# Minibinder variants against the transcriptional repressor NrdR

The target was NrdR from *Paraburkholderia phytofirmans*, a member of a bacterial family that represses ribonucleotide reductase genes.

Target sequence: MHCPFCRHADTQVVDSRVSEDGATIRRRRRCPACDKRFTTYERVELALPSVVKKDGSRTEFDRRKIVASMQLALRKRPVAADAIDAAVARIEYLLLGSGEREVRSERLGELVMNELRALDTIAYVRFASVYRRFEDVSEFEDVIEEFRRASSPPKPSRKR

Starting minibinder, 87 residues: RQALLEYLESVIDLFANYPDYQQLPEPNSKGLYYQLKILFDEYGDERAREILERHRKLFLREGGEIDDEEIQEYIDILKEIYKAVAS

The two are predicted to dock like this:
Amino acid sequence: MHCPFCRHADTQVVDSRVSEDGATIRRRRRCPACDKRFTTYERVELALPSVVKKDGSRTEFDRRKIVASMQLALRKRPVAADAIDAAVARIEYLLLGSGEREVRSERLGELVMNELRALDTIAYVRFASVYRRFEDVSEFEDVIEEFRRASSPPKPSRKR
Amino acid sequence: RQALLEYLESVIDLFANYPDYQQLPEPNSKGLYYQLKILFDEYGDERAREILERHRKLFLREGGEIDDEEIQEYIDILKEIYKAVAS
Repeated sequence: MHCPFCRHADTQVVDSRVSEDGATIRRRRRCPACDKRFTTYERVELALPSVVKKDGSRTEFDRRKIVASMQLALRKRPVAADAIDAAVARIEYLLLGSGEREVRSERLGELVMNELRALDTIAYVRFASVYRRFEDVSEFEDVIEEFRRASSPPKPSRKR
Repeated sequence: RQALLEYLESVIDLFANYPDYQQLPEPNSKGLYYQLKILFDEYGDERAREILERHRKLFLREGGEIDDEEIQEYIDILKEIYKAVAS
């Protein structure tokens, strides 16, 4: 690691601490040339895959777009922003763990639907009715039954 | 009835913002048709059901994938349905 002050090629680690979650190593370093100290952080860097659509076009994975679509499906639902962020983090974890450079948009849609189903049945139904491919009505009956169950008994005001 | 209006609002927003969600697959009209048909049959909304059935062939087309050029047509139909439910 070069010194950021004098650009000496070899700085020395004088202390290392692992973060509470184990994901980051904080290192204190000293430059033997200029005697200055500085801090570095080390973490695993993994690349998220590119998203490939059916027509072959590619985009860089962008979690903000996934969060936005989930927020629209969760409109007026009692689901906190932290839960949405955690759901996207789980999707990112799965994608990073696969080690693949690419993910098909269909697969990404399935991962989002699985997370929405865990977060809120109504939001899952909203999202699935737009993005899930059904070959016939029998495949859709389970989704419809979940919507009915989540809507009954009717509540005029949710939580207040 | 309020749950139906909220459902329609969310679906319209998902369609209207689809170009911003290019990471998701193309929207599909078949699932939307079946969901709407069952909801309108259950809630007895005759006007909304009539609008939906007028466009049945558009929703149940082969494959059901909606491309960028077609999506506005579906949005317009969904907004017409929304107005019928809201009235």

The site on NrdR was largely helical. It included a nonpolar surface formed by Leu72, Phe127, Val130 and Tyr131, and another formed by Phe140, Ile144 and Phe147. Around these lay polar groups such as Ser69 and Ser129 and basic residues such as Lys53, Arg75, Lys76 and Arg148. The binder engaged the site mainly through its first two helices and the loop between them.

All structures and effects on binding were computed, and none was tested by experiment.

## 1. p.Tyr18Asp/p.Gly31Arg

With p.Tyr18Asp/p.Gly31Arg, predicted affinity fell far below that of the starting design. Binder Tyr18 in helix 1 had hydrogen-bonded to target Lys53 and rested against Tyr131, while binder Gly31 in helix 2 had only grazed target Ser129, Phe134 and Phe140.

The mutant could not be placed reliably on NrdR, so its contacts were unknown. Losing the aromatic ring or putting a long cation near a basic surface could each have been responsible. The starting design was kept.

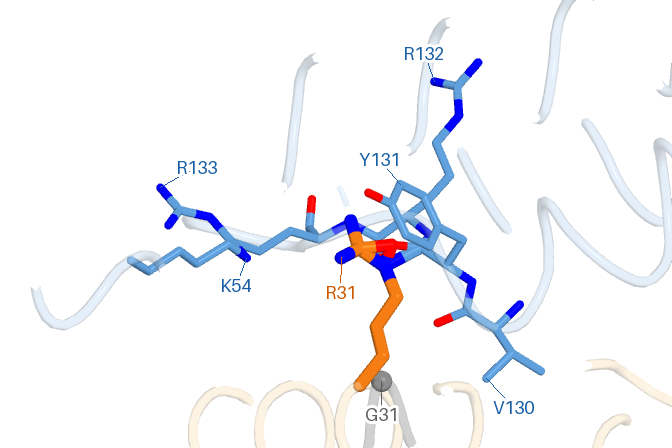
The p.Gly31Arg replacement, with the old binder laid onto the new pose, the old residue in gray, the new in orange, and target Lys54, Val130, Tyr131, Arg132 and Arg133 in blue. Only one of the repeated predictions is pictured each time, with dashes for its possible hydrogen bonds; a bond that most other predictions lack is treated as absent in the text.

## 2. p.Glu9Gln/p.Leu24Ile

The p.Glu9Gln/p.Leu24Ile mutant was a slightly poorer predicted binder than the start and was set aside. In helix 1, neutral Gln9 lost the salt bridge that Glu9 had made with target Lys76. In the binder's loop, Ile24 still lay against target Phe127 and Tyr131 but lacked leucine's backbone hydrogen bond to target Lys53. Either loss could have explained the small decline.

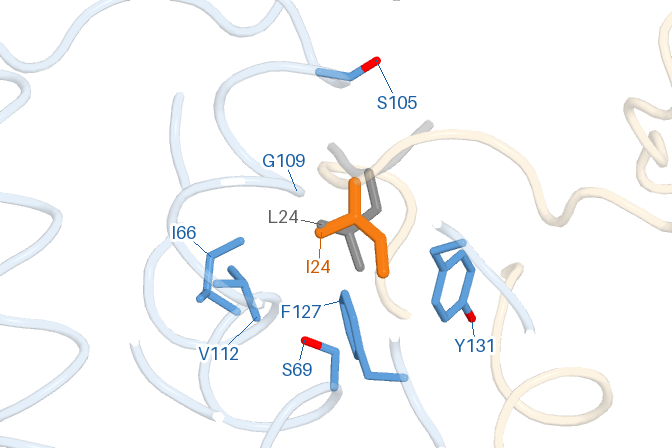
The p.Leu24Ile replacement among target Ile66, Val112, Phe127 and Tyr131.

## 3. p.Ile38Ala/p.Glu42Asp

Computed binding went up sharply with p.Ile38Ala/p.Glu42Asp, and this mutant became the best design so far. Both helix 2 side chains were shortened yet kept their partners: Ala38 touched target Ile144, and Asp42 formed a salt bridge with target Arg148.

Elsewhere, binder Tyr7 reached target Phe147, binder Glu26 gained a backbone hydrogen bond to target Arg133, and binder Tyr34 moved from target Phe140 to Phe134. Shorter side chains may have let the helix settle more favorably, although neither replacement was tested alone.

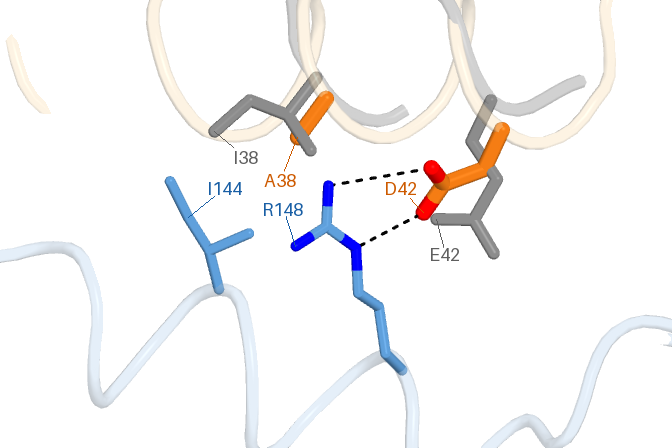
The p.Ile38Ala/p.Glu42Asp replacements beside target Ile144 and Arg148.

## 4. p.Leu24Phe/p.Gly31His

The pair p.Leu24Phe/p.Gly31His was predicted to impair binding relative to mutant 3 and was not kept. Binder Phe24 spread onto target Ile66, Leu108, Gly109 and Val112 but gave up the backbone hydrogen bond to Lys53. Binder His31 hydrogen-bonded to the target backbone at Arg132 and Phe134, whereas glycine had made little contact. The added bulk may have displaced the loop, since binder Gln23 also let go of target Val51 and Thr59.

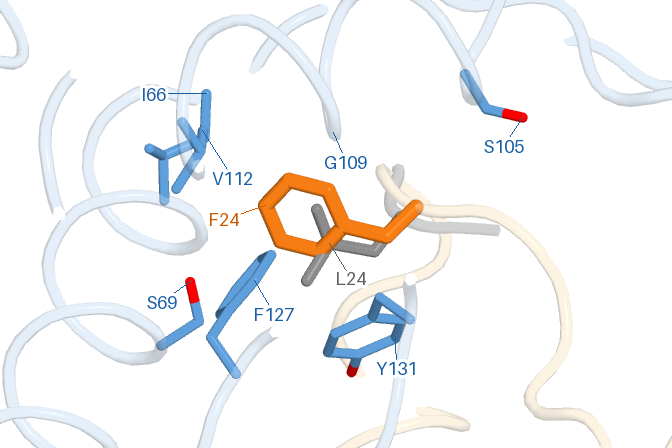
The p.Leu24Phe replacement with target Ile66, Gly109, Val112, Phe127 and Tyr131.

## 5. p.Gln22Arg/p.Gln35Glu

Predicted affinity was essentially unchanged by p.Gln22Arg/p.Gln35Glu, so mutant 3 remained the best design so far. Loop position 22 bonded to target Lys53 through its backbone, which arginine could do as well as glutamine. In helix 2, Glu35 exchanged glutamine's contact with target Ile144 for Val125 and Phe140.

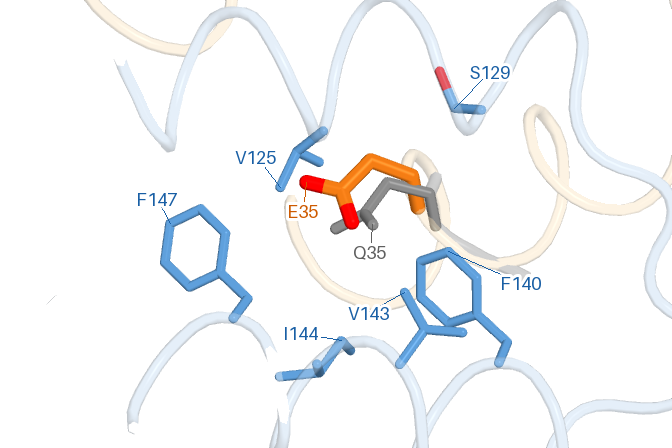
The p.Gln35Glu replacement near target Val125, Phe140 and Ile144.

## 6. p.Val11Trp/p.Gln35Leu

Introducing p.Val11Trp/p.Gln35Leu sent computed binding steeply down, and neither replacement was retained. In helix 1, Val11 had touched target Val130. Tryptophan also reached target Arg126 and Phe127 and hydrogen-bonded to the Arg126 backbone. Binder Leu35 added target Val125 and Phe147 to the existing Ile144 contact.

However, binder Ser10 lost both its hydrogen bond to the target Leu72 backbone and its contact with Arg126. The large indole may have pushed helix 1 out of position, but its effect could not be separated from the leucine's.

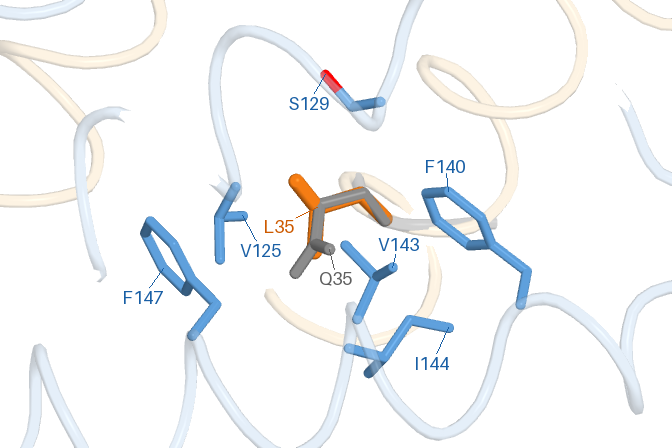
The p.Gln35Leu replacement with target Val125, Ile144 and Phe147.

## 7. p.Tyr7Asp/p.Leu32Asp

The combination p.Tyr7Asp/p.Leu32Asp was expected to hurt binding severely, leaving mutant 3 in place. Tyr7 in helix 1 had lain against target Arg126, Ser129 and Phe147 and hydrogen-bonded to Ser129. Aspartate paired with target Arg126 and still touched Phe147, but lost Ser129. In helix 2, Asp32 preserved the main-chain hydrogen bond with target Ser129 and added another bond to that serine. These polar interactions probably failed to repay the cost of stripping water from carboxylates at a partly nonpolar surface.

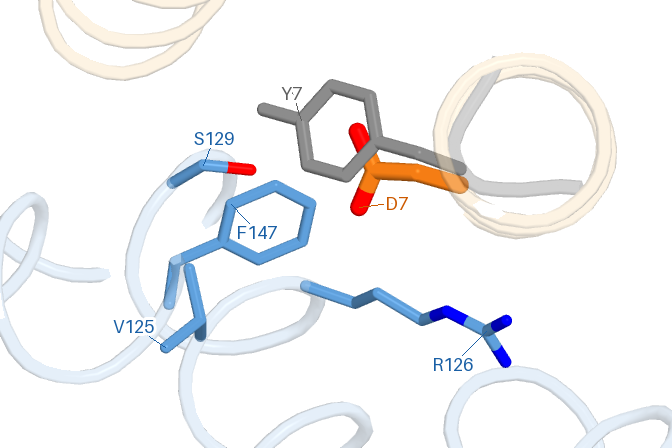
The p.Tyr7Asp replacement beside target Val125, Arg126, Ser129 and Phe147.

## 8. p.Tyr21Asn

Predicted affinity rose with p.Tyr21Asn, which was carried forward. At the end of helix 1, tyrosine had leaned on target Lys65, Ala68, Ser69 and Leu72. Asparagine instead hydrogen-bonded to target Ser69 and the Lys65 backbone, and binder Leu14 and Asn17 also gained contact with that serine. This lone replacement suggested that a slimmer polar side chain suited the spot better than an aromatic ring.

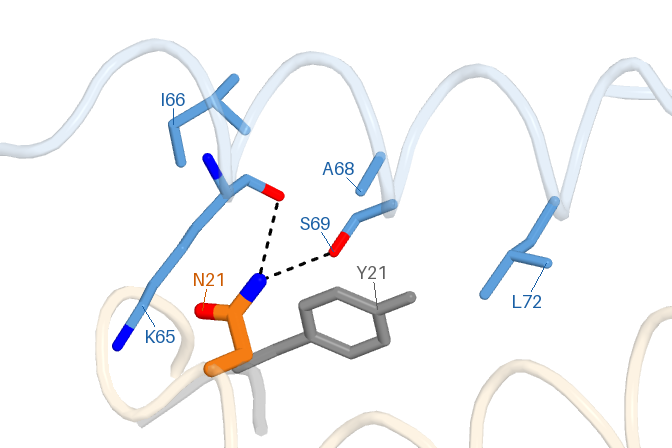
The p.Tyr21Asn replacement with target Lys65, Ala68, Ser69 and Leu72.

## 9. p.Leu14Tyr

The p.Leu14Tyr mutant was a poorer predicted binder than mutant 8 and was dropped. Leu14 in helix 1 had nestled among target Ser69, Leu72, Phe127 and Val130. Tyrosine left target Val130, reached Ala73 and Tyr131, and hydrogen-bonded to the Ser69 backbone. Along the helix, binder Glu9 switched from target Lys76 to Arg75, and binder Ser10 lost its bond to target Leu72. The ring may have been too large to fit without shifting its neighbors.

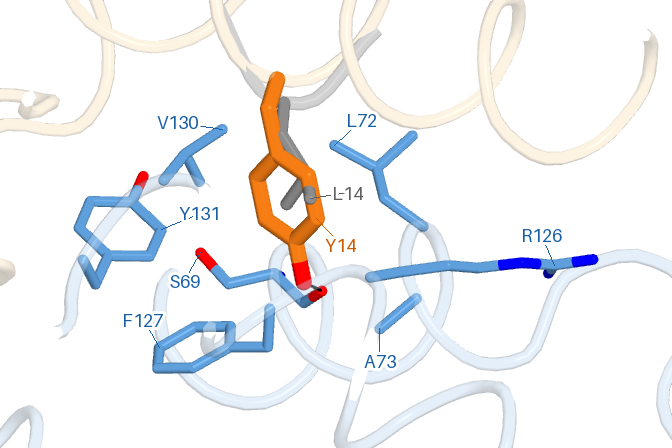
The p.Leu14Tyr replacement among target Ser69, Leu72, Ala73, Phe127, Val130 and Tyr131.

## 10. p.Asp13Gly/p.Asn21Glu

Computed binding went up slightly with p.Asp13Gly/p.Asn21Glu, making this the best design so far. In helix 1, Gly13 gave up aspartate's salt bridge to target Arg75 and most of its contact with Leu72, but binder Glu9 now paired with target Arg75 as well as Lys76. Binder Glu21 kept the hydrogen bond to target Ser69 and rested against Lys65 instead of bonding to its backbone. The contacts did not clearly explain the small gain.

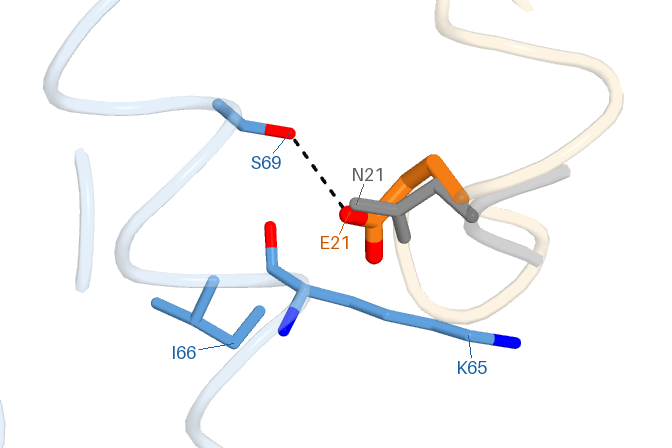
The p.Asn21Glu replacement near target Lys65, Ile66 and Ser69.

## 11. p.Glu21Asn

The reversion p.Glu21Asn left predicted affinity about level with mutant 10, and glutamate was kept. Asparagine held the hydrogen bond to target Ser69 and regained the one to the Lys65 backbone. The two residues thus seemed interchangeable, hinting that binder Gly13 had supplied the preceding gain, though that difference was small.

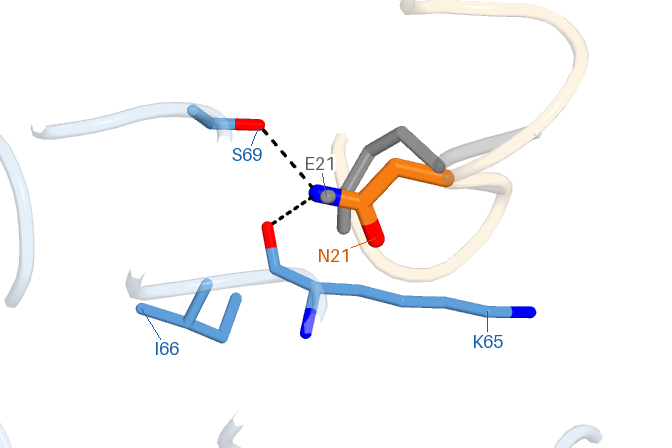
The p.Glu21Asn replacement beside target Lys65, Ile66 and Ser69.

## 12. p.Glu46Trp

The replacement p.Glu46Trp was expected neither to help nor to hurt, and it was not adopted. Neither side chain at this helix 3 position made lasting contact with NrdR, which probably explained the tolerance. Some contacts shifted elsewhere, with binder Tyr18 leaving target Lys53 and Tyr131, but without a clear net effect.

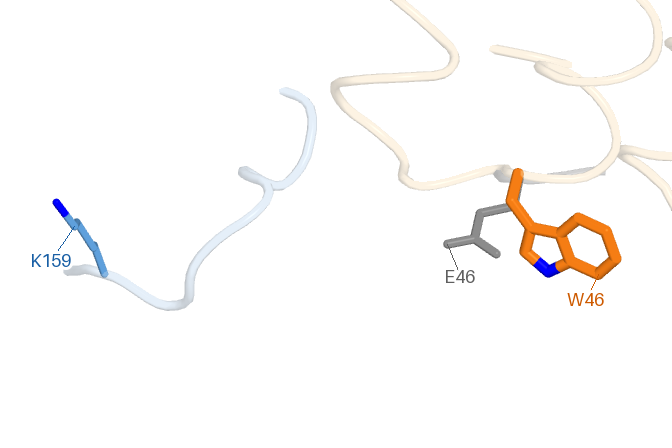
The p.Glu46Trp replacement with target Lys159.

## 13. p.Leu24Asn/p.Glu65Gln

With p.Leu24Asn/p.Glu65Gln, predicted affinity fell slightly, and mutant 10 stood. Binder Asn24 retained the backbone bond to target Lys53 and the contacts with Phe127 and Tyr131, but no longer reached Ile66 or Leu108. In a later binder loop, Gln65 lost glutamate's salt bridges to target Lys54 and Arg133. Reduced nonpolar contact, the missing charge or both may have contributed.

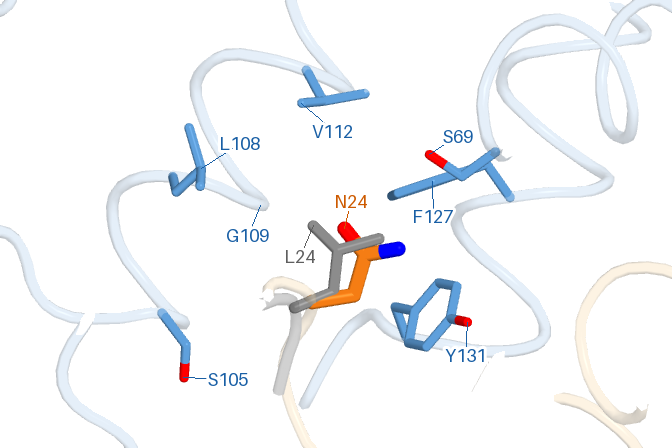
The p.Leu24Asn replacement among target Leu108, Val112, Phe127 and Tyr131.

## 14. p.Glu21Tyr

Restoring the original residue through p.Glu21Tyr was predicted to impair binding, so glutamate stayed. Tyrosine lost the hydrogen bond to target Ser69 and only brushed Lys65. This agreed with mutants 8 and 11, and suggested that the Ser69 bond shared by asparagine and glutamate mattered more than charge.

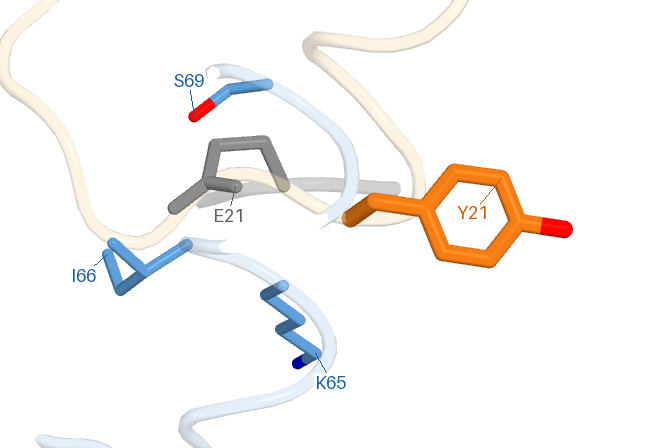
The p.Glu21Tyr replacement near target Lys65, Ile66 and Ser69.

## 15. p.Glu26Pro/p.Gln35Met

Computed binding held roughly steady with p.Glu26Pro/p.Gln35Met, which was not carried forward. In the binder's loop, Pro26 lost the backbone hydrogen bond to target Arg133. Binder Met35 extended glutamine's contacts with target Phe140 and Ile144 to Val125, Val143 and Phe147. A loss and a gain may have cancelled, or both may have been minor.

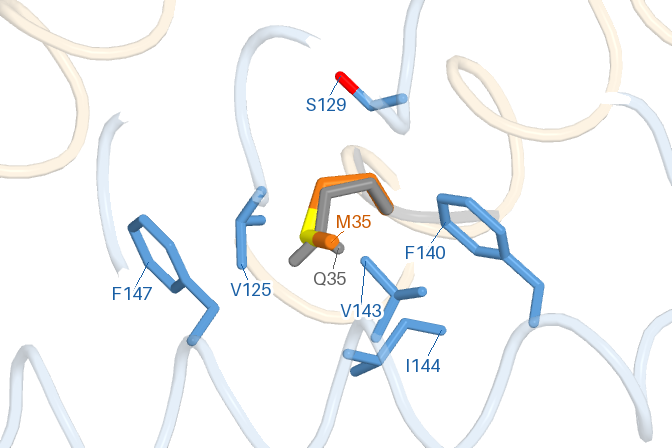
The p.Gln35Met replacement with target Val125, Phe140, Val143, Ile144 and Phe147.

## The resulting design and what the predictions favored

Mutant 10 was the best overall and a far better predicted binder than the start, from which it differed by p.Asp13Gly/p.Tyr21Glu/p.Ile38Ala/p.Glu42Asp.

Final sequence: RQALLEYLESVIGLFANYPDEQQLPEPNSKGLYYQLKALFDDYGDERAREILERHRKLFLREGGEIDDEEIQEYIDILKEIYKAVAS

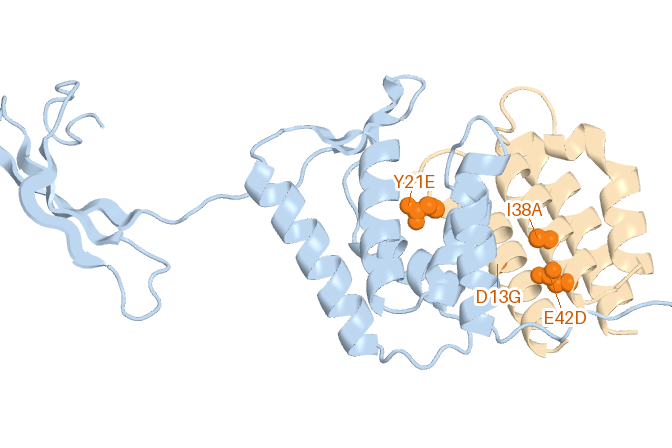
The whole final complex, with NrdR in pale blue, the binder in pale orange and the side chains that differ from the start as orange spheres.

In helix 1, the predictions favored aromatic Tyr7 and Tyr18 and moderately sized, nonpolar Val11 and Leu14, together covering the target around Arg126 to Tyr131. Of these, only position 14 was varied alone. Binder position 21 did best with asparagine or glutamate bonded to target Ser69, while position 13 needed no side chain.

In the loop, the favored arrangement placed binder Leu24 against target Phe127 and Tyr131, with its backbone bonded to target Lys53. In helix 2, it kept Gly31 and combined short Ala38 and Asp42 opposite target Ile144 and Arg148, the pair that gave the largest predicted gain. Acidic binder residues 9 and 65 complemented the site's other basic groups.

The predictions argued against tyrosine at binder positions 14 and 21. Less certainly, because the replacements came in pairs, they also disfavored extra bulk at 11, 24 and 31 and aspartate at 7, 18 and 32. Side chains that fitted while preserving nearby hydrogen bonds generally fared better than larger ones that simply touched more of NrdR.